User: How does this starting nanobody sit on its target, a bacterial polymerase nucleotidyl transferase domain-containing protein?

Target: MKSSKDIKTKLEDRKKELFEKSPIKTLAIFGSFARNEQKLTSDLDLMVEFHSRVGSEFIELADELEEILGIKVDLVSKKGIKERYFERIKEDLIYV

Starting nanobody: EVQLVESGGGLVQPGRSLTLSCAASGSKVSPYPMGWYRQAPGKQRELVAAIIDDGTNYADSVKGRFTISRDNAKNSIYLQMNSLRPEDTALYYCARIRGSRPEDHYWGQGTQVTVSS

Model: All structures and binding effects here are computed predictions, with no experiment behind them. Numbering runs sequentially along each chain, and residues belong to the nanobody unless marked as the target's.

In CDR1, Ser30, Pro31 and Tyr32 lie along target Val76, Ser77 and Gly80. Pro33 and CDR2's Ile52 cover a hydrophobic patch around target Phe58 and Ile59. Asp53 hydrogen-bonds to target Ser77, and Asp54 pairs with target Lys79. In CDR3, Arg96 and Arg98 converge on target Asp74.

User: What does p.Ser100His do?

Model: Ser100, in CDR3, hydrogen-bonds to target Asp63 through its backbone and side chain. The mutation is predicted to impair binding, so the starting design remains the incumbent, the best so far. Histidine rests against target Ile59, Glu60 and Asp63 and bonds to the target's Glu60 backbone. That may not repay the lost hydrogen bonds to target Asp63 and between Pro31 and target Ser77.

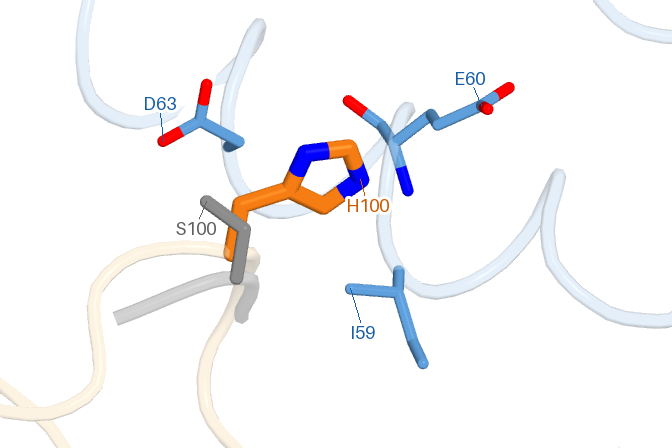
Mutation p.Ser100His, with the old side chain gray, the new one orange, and target Ile59, Glu60 and Asp63 blue. The close-ups each come from a single predicted structure, whose polar contacts are dashed; the text goes by what most predictions agree on, which may be fewer bonds.

User: And p.Gly55Ser/p.Ser100His/p.His105Asn?

Model: Ser100 bonds to target Asp63, while Gly55 in CDR2 and His105 in CDR3 have no steady partners. This mutant is predicted to bind better and becomes the incumbent. Ser55 touches target Arg53 and bonds to the target's Val54 backbone, His100 now preserves the bonds to target Asp63, and Arg98 reaches the target's Val73 backbone. Ser55 plausibly supplies a useful anchor, though its contribution is not isolated.

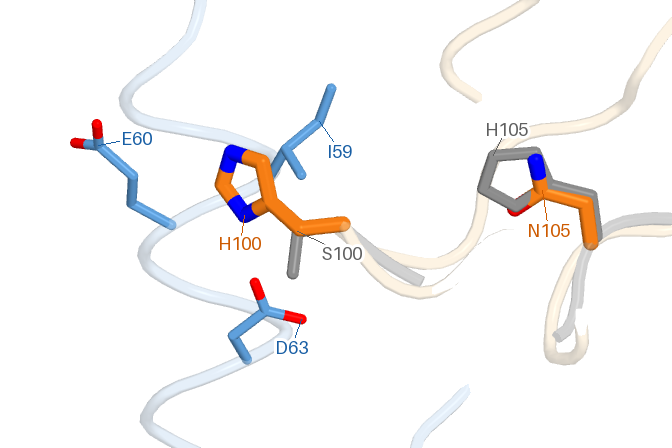
Mutations p.Ser100His/p.His105Asn with target Ile59, Glu60 and Asp63.

User: What about p.Tyr32Phe/p.Asp104Asn?

Model: Tyr32 leans on target Val76, and CDR3's Asp104 sits near the likewise negative target Glu66. The modelled interface improves, and both mutations carry forward. Phe32 contacts target Asp74 as well as Val76, while target Glu66 only brushes Asn104 and gains a salt bridge with Arg98. Relief of charge repulsion, better aromatic packing or both could be responsible.

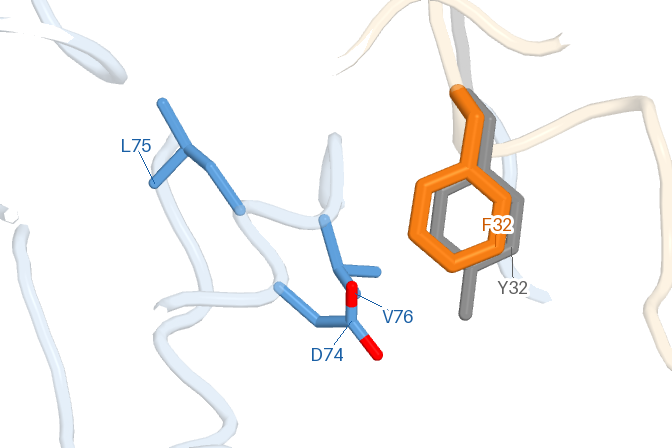
Mutation p.Tyr32Phe beside target Asp74, Leu75 and Val76.

User: How does p.Arg96Gln/p.Arg98Tyr fare?

Model: Both arginines pair with target Asp74, and Arg98 also engages target Glu66 and Val73. The predicted effect is strongly negative. No reliable pose emerges, so new contacts cannot be read, but removing positive charge opposite an acidic patch is a likely cause.

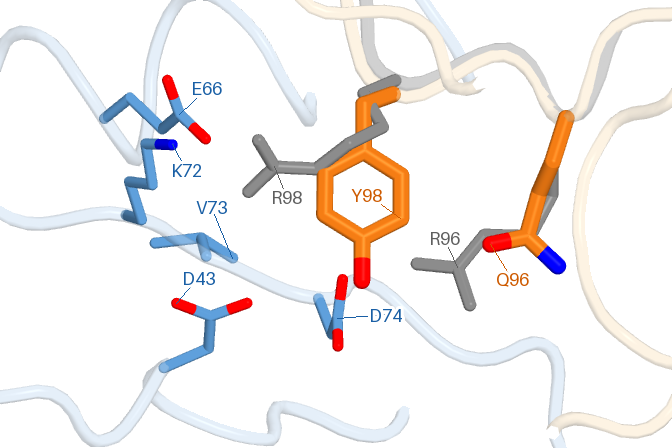
Mutant p.Arg96Gln/p.Arg98Tyr laid onto the incumbent's pose, with target Asp43, Glu66 and Asp74.

User: And p.Arg96Tyr alone?

Model: This replaces the Arg96 side chain that bridges to target Asp74, keeping Arg98. It is predicted to diminish binding sharply. Tyr96 finds no lasting partner, the nanobody shifts, and Pro31 loses its backbone bond to target Ser77. Arg96 therefore seems to help hold the pose in a way Arg98 cannot cover.

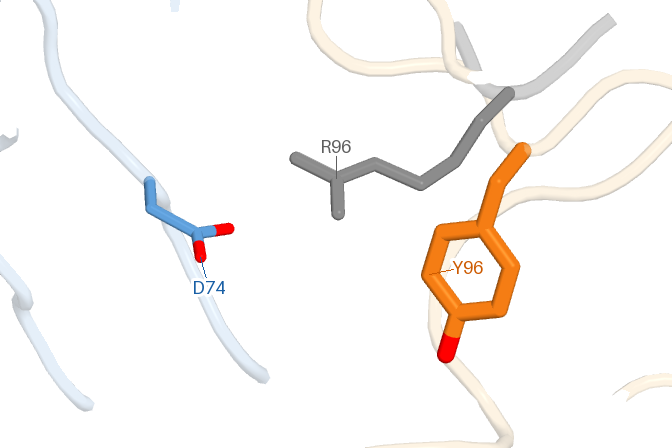
Mutation p.Arg96Tyr with target Asp74.

User: What happens with p.Phe32Ser/p.Asp53Tyr/p.Arg98Leu?

Model: Phe32 covers target Asp74 and Val76, Asp53 meets target Ser77 and Lys79, and Arg98 bridges target Glu66 and Asp74. The mutant is predicted to bind far worse. Ser32 loses contact, Tyr53 still bonds to target Ser77, and Leu98 lies against target Lys72 and Asp74 without a charge to offer. Lost packing and charge pairing probably outweigh the salt bridges that Lys28 gains.

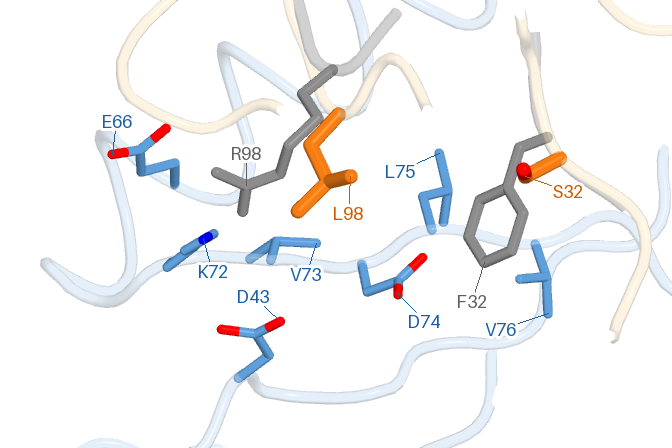
Mutations p.Phe32Ser/p.Arg98Leu with target Glu66, Lys72, Asp74 and Val76.

User: What of p.Pro31Asn/p.Arg96Tyr?

Model: Pro31 nestles against target Val76 and Gly80 and bonds backbone to backbone with target Ser77, while Arg96 pairs with target Asp74. The modelled interface deteriorates severely, leaving the placement uncertain. Since p.Arg96Tyr is very costly alone, this says little about Pro31.

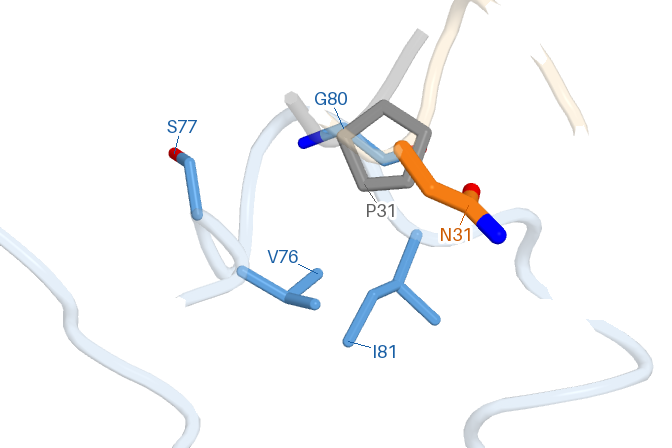
Mutation p.Pro31Asn with target Val76, Ser77, Gly80 and Ile81.

User: And p.Gly99Lys?

Model: Gly99, in CDR3, only grazes target Ile59 and Asp63. Lysine here is predicted to impair binding greatly, and no dependable pose results. Glycine may be needed because there is little room beside the target helix, or because the loop requires its backbone flexibility.

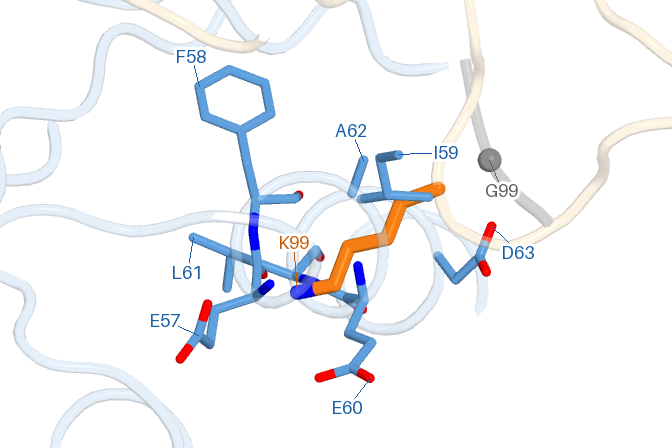
Mutant p.Gly99Lys laid onto the incumbent's pose, with target Glu57 through Asp63.

User: How about p.Asp54Asn/p.Tyr106His?

Model: Asp54 forms a salt bridge with target Lys79, whereas CDR3's Tyr106 makes no consistent contact. The predicted effect is negative and large, with the pose unresolved. Neutralizing Asp54 could explain it, although Tyr106 might support the loop from within.

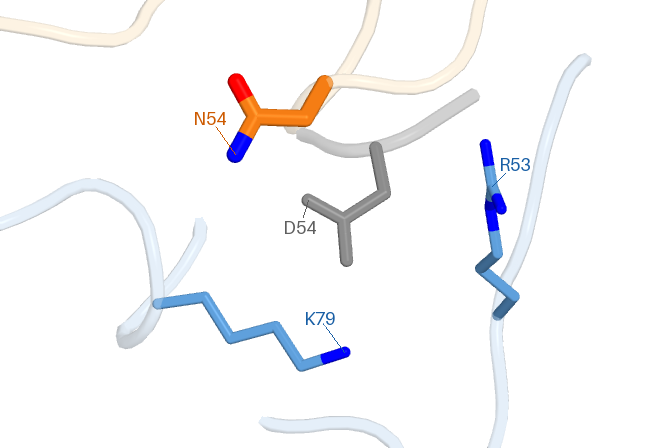
Mutation p.Asp54Asn with target Arg53 and Lys79.

User: What does p.Asn104Arg do?

Model: Asn104 makes only glancing contact with target Glu66. Predicted binding is essentially unchanged, so the incumbent keeps asparagine. Arg104 does form salt bridges with target Asp63 and Glu66, but the cost of desolvating and ordering a long side chain may cancel their benefit.

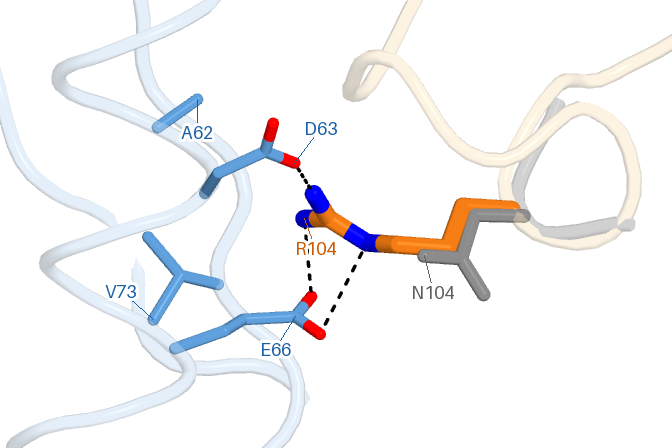
Mutation p.Asn104Arg with target Ala62, Asp63, Glu66 and Val73.

User: And p.Ser30Tyr/p.Pro31Glu/p.Ser55Asp?

Model: Ser30 bonds to the target's Gly80 backbone, Pro31 touches target Val76 and Gly80, and Ser55 bonds to target Arg53 and Val54. Together the mutations are predicted to diminish binding substantially. Tyr30 rests on target Gly80 and Lys82, Glu31 loses target Gly80, and Asp55 pairs with target Arg53. The serines' bonds to the target backbone vanish, suggesting that the new contacts are poor substitutes.

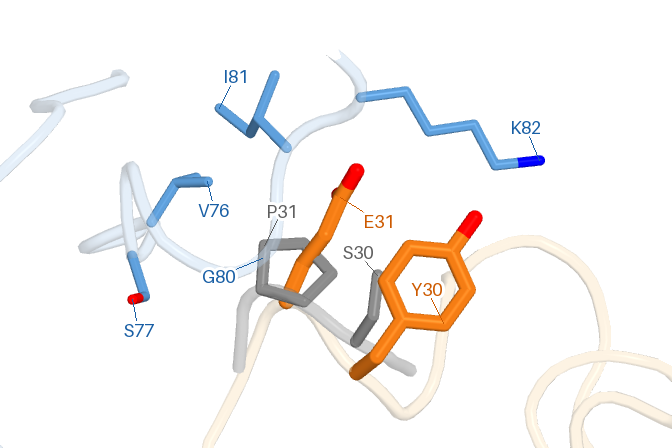
Mutations p.Ser30Tyr/p.Pro31Glu with target Val76, Ser77, Gly80 and Lys82.

User: What comes of p.Asp54Tyr?

Model: Asp54 is the charge partner of target Lys79. With tyrosine, the design is predicted to bind much worse. Tyr54 lies along target Lys79 and hydrogen-bonds to its backbone, but the salt bridge is gone, and Ser30 and Pro31 no longer press against target Gly80. Both lost charge and added bulk may contribute.

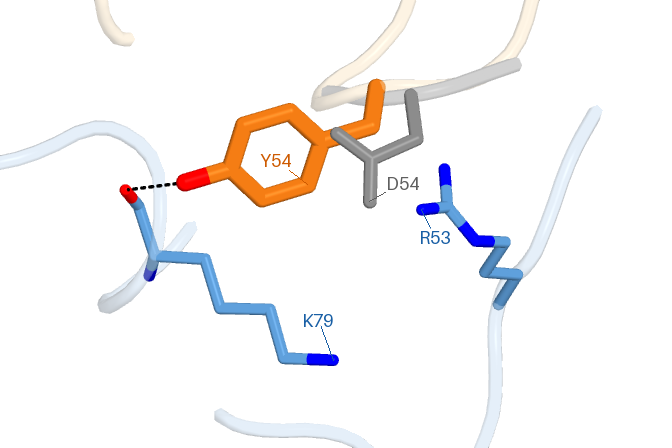
Mutation p.Asp54Tyr beside target Arg53 and Lys79.

User: How does p.Ser30Gln/p.Phe32Lys/p.Gly99Phe compare?

Model: Ser30 holds target Gly80, Phe32 covers target Asp74 and Val76, and Gly99 skims target Ile59 and Asp63. The modelled interface deteriorates drastically, with no trustworthy arrangement to inspect. Replacing Gly99 could suffice, as with lysine, but the CDR1 mutations may add to the damage.

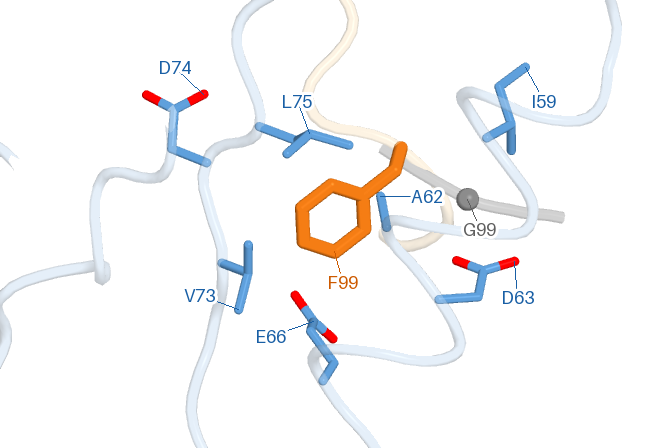
Mutation p.Gly99Phe with target Ile59, Ala62, Asp63 and Glu66.

User: And p.Ser30Arg by itself?

Model: Ser30 sits against target Gly80 and bonds to its backbone. The mutation is predicted to impair binding severely. Arg30 instead contacts target Phe30, pairs with target Asp45 and bonds to target Tyr85. These attractive-looking contacts do not explain the result, but perhaps the short link to target Gly80 matters more.

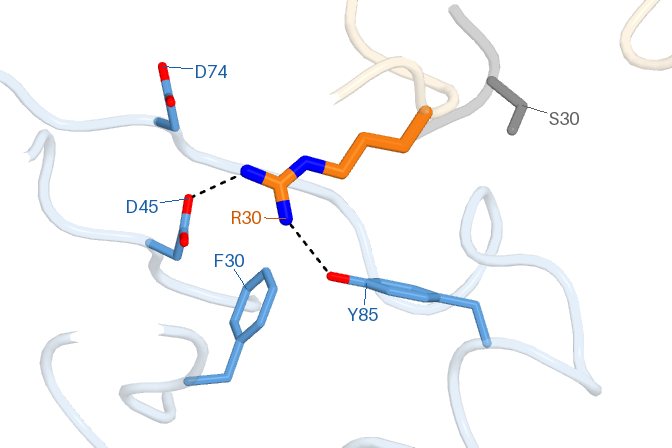
Mutation p.Ser30Arg, with the incumbent laid onto the mutant's pose, near target Phe30, Asp45, Asp74 and Tyr85.

User: What about p.Arg98Ser/p.Gly99Tyr?

Model: Arg98 engages target Glu66, Val73 and Asp74, and Gly99 lightly touches target Ile59 and Asp63. The predicted effect is heavily negative, and the nanobody cannot be placed with confidence. Lost salt bridges and crowding at position 99 are both plausible causes.

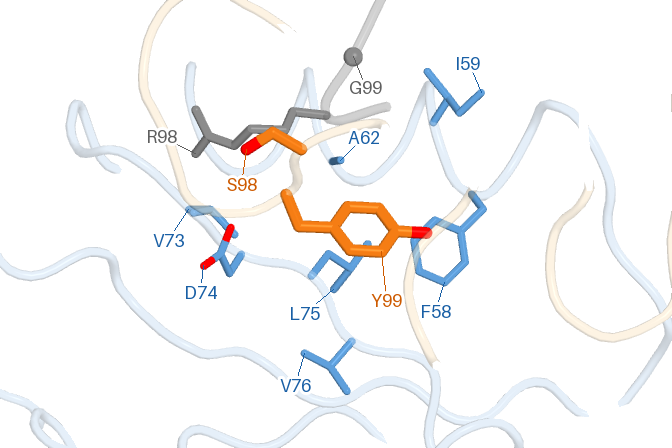
Mutant p.Arg98Ser/p.Gly99Tyr laid onto the incumbent's pose, with target Phe58, Ile59, Val73 and Asp74.

User: And p.Phe32Tyr/p.Ile52Val/p.Tyr106Ser?

Model: Phe32 meets target Asp74 and Val76, Ile52 leans on target Phe58, and Tyr106 has no regular partner. This mutant is predicted to bind far worse. Tyr32 retains only target Val76, Val52 still reaches target Phe58, and Arg98 lets go of target Glu66 and Val73. The contacts hardly account for so large a loss, and an indirect effect of Ser106 on loop shape is possible.

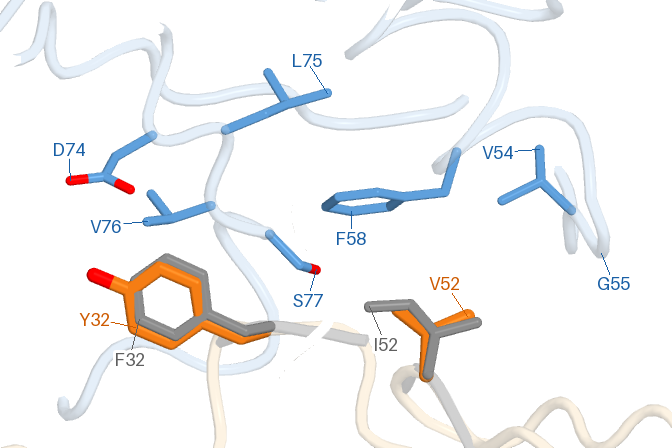
Mutations p.Phe32Tyr/p.Ile52Val with target Phe58, Asp74 and Val76.

User: What happens with p.Ile52Thr/p.Asp54Gln?

Model: Ile52 contacts target Phe58, and Asp54 pairs with target Lys79. The combination is predicted to diminish binding greatly and yields no credible pose. It probably weakens CDR2's hydrophobic packing and charge pairing together.

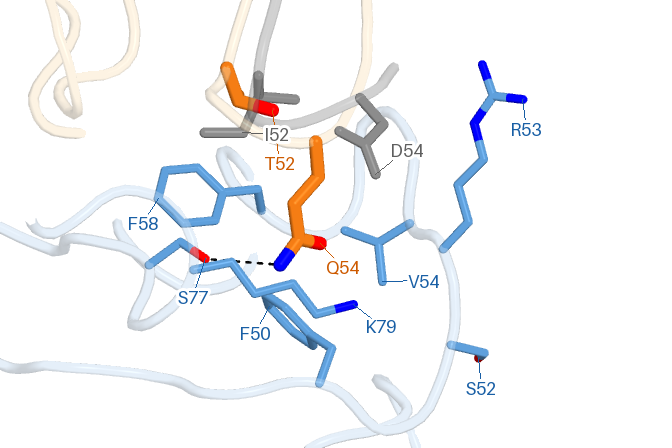
Mutations p.Ile52Thr/p.Asp54Gln with target Arg53, Phe58 and Lys79.

User: How about p.Asp54Glu/p.Ile97Phe?

Model: Asp54 bridges to target Lys79, and CDR3's Ile97 rests on target Ile59. The modelled interface deteriorates sharply. Glu54 switches to target Arg53, Phe97 stays on target Ile59, and the pose shifts, breaking Pro31's bond to target Ser77. Either larger side chain could push the loops out of register despite its similar chemistry.

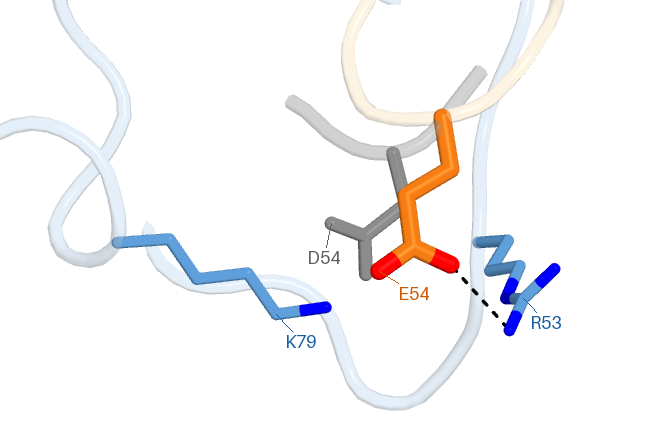
Mutation p.Asp54Glu with target Arg53 and Lys79.

User: And p.Pro33Tyr?

Model: Pro33, in CDR1, lies on target Phe58 and Ile59. The mutation is predicted to boost binding, making this the incumbent. Tyr33 keeps the same partners, and His100 settles against target Asp63. Arg98 loses its links to target Glu66 and Val73 but also escapes the like charge of target Lys72. The aromatic ring may cover the hydrophobic patch more fully than proline.

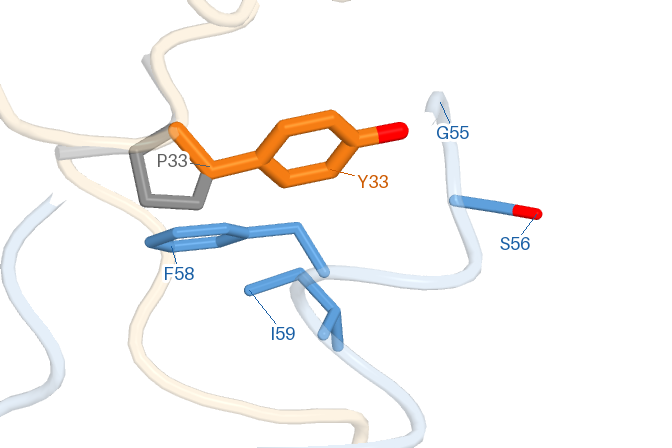
Mutation p.Pro33Tyr with target Gly55, Ser56, Phe58 and Ile59.

User: Which design is best overall?

Model: It is p.Tyr32Phe/p.Pro33Tyr/p.Gly55Ser/p.Ser100His/p.Asp104Asn/p.His105Asn, which has a confidently modelled interface and is predicted to bind far better than the start.

Its sequence: EVQLVESGGGLVQPGRSLTLSCAASGSKVSPFYMGWYRQAPGKQRELVAAIIDDSTNYADSVKGRFTISRDNAKNSIYLQMNSLRPEDTALYYCARIRGHRPENNYWGQGTQVTVSS

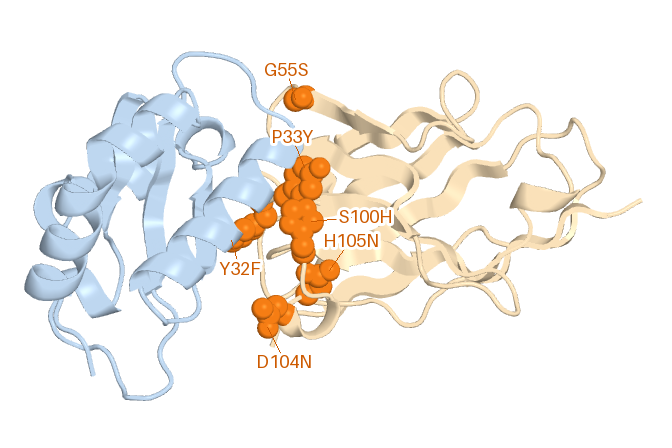
The whole final complex, with the target pale blue, the nanobody pale orange and side chains differing from the start as orange spheres.

User: What does this target want from a binder?

Model: The predictions favor hydrophobic cover over target Phe58 and Ile59, provided by aromatic Tyr33 with Ile52 and Ile97. They also favor positive charge facing target Asp74, most clearly Arg96 and probably Arg98, which is only replaced in combinations.

Along target Val76 to Gly80, the preferred design has small, polar Ser30, compact Pro31, aromatic Phe32 and hydrogen-bonding Asp53. Ser55, His100 and a nonacidic residue at 104 are favored as parts of combinations, with His100 unfavorable alone in the starting design. Every mutant replacing Asp54 is predicted to bind far worse, although that residue shows no steady contact in the final model.

The predictions argue against bulk at positions 30 and 99, against removing the arginines that face the acidic patch, and against trading short bonds to the target backbone for new salt bridges.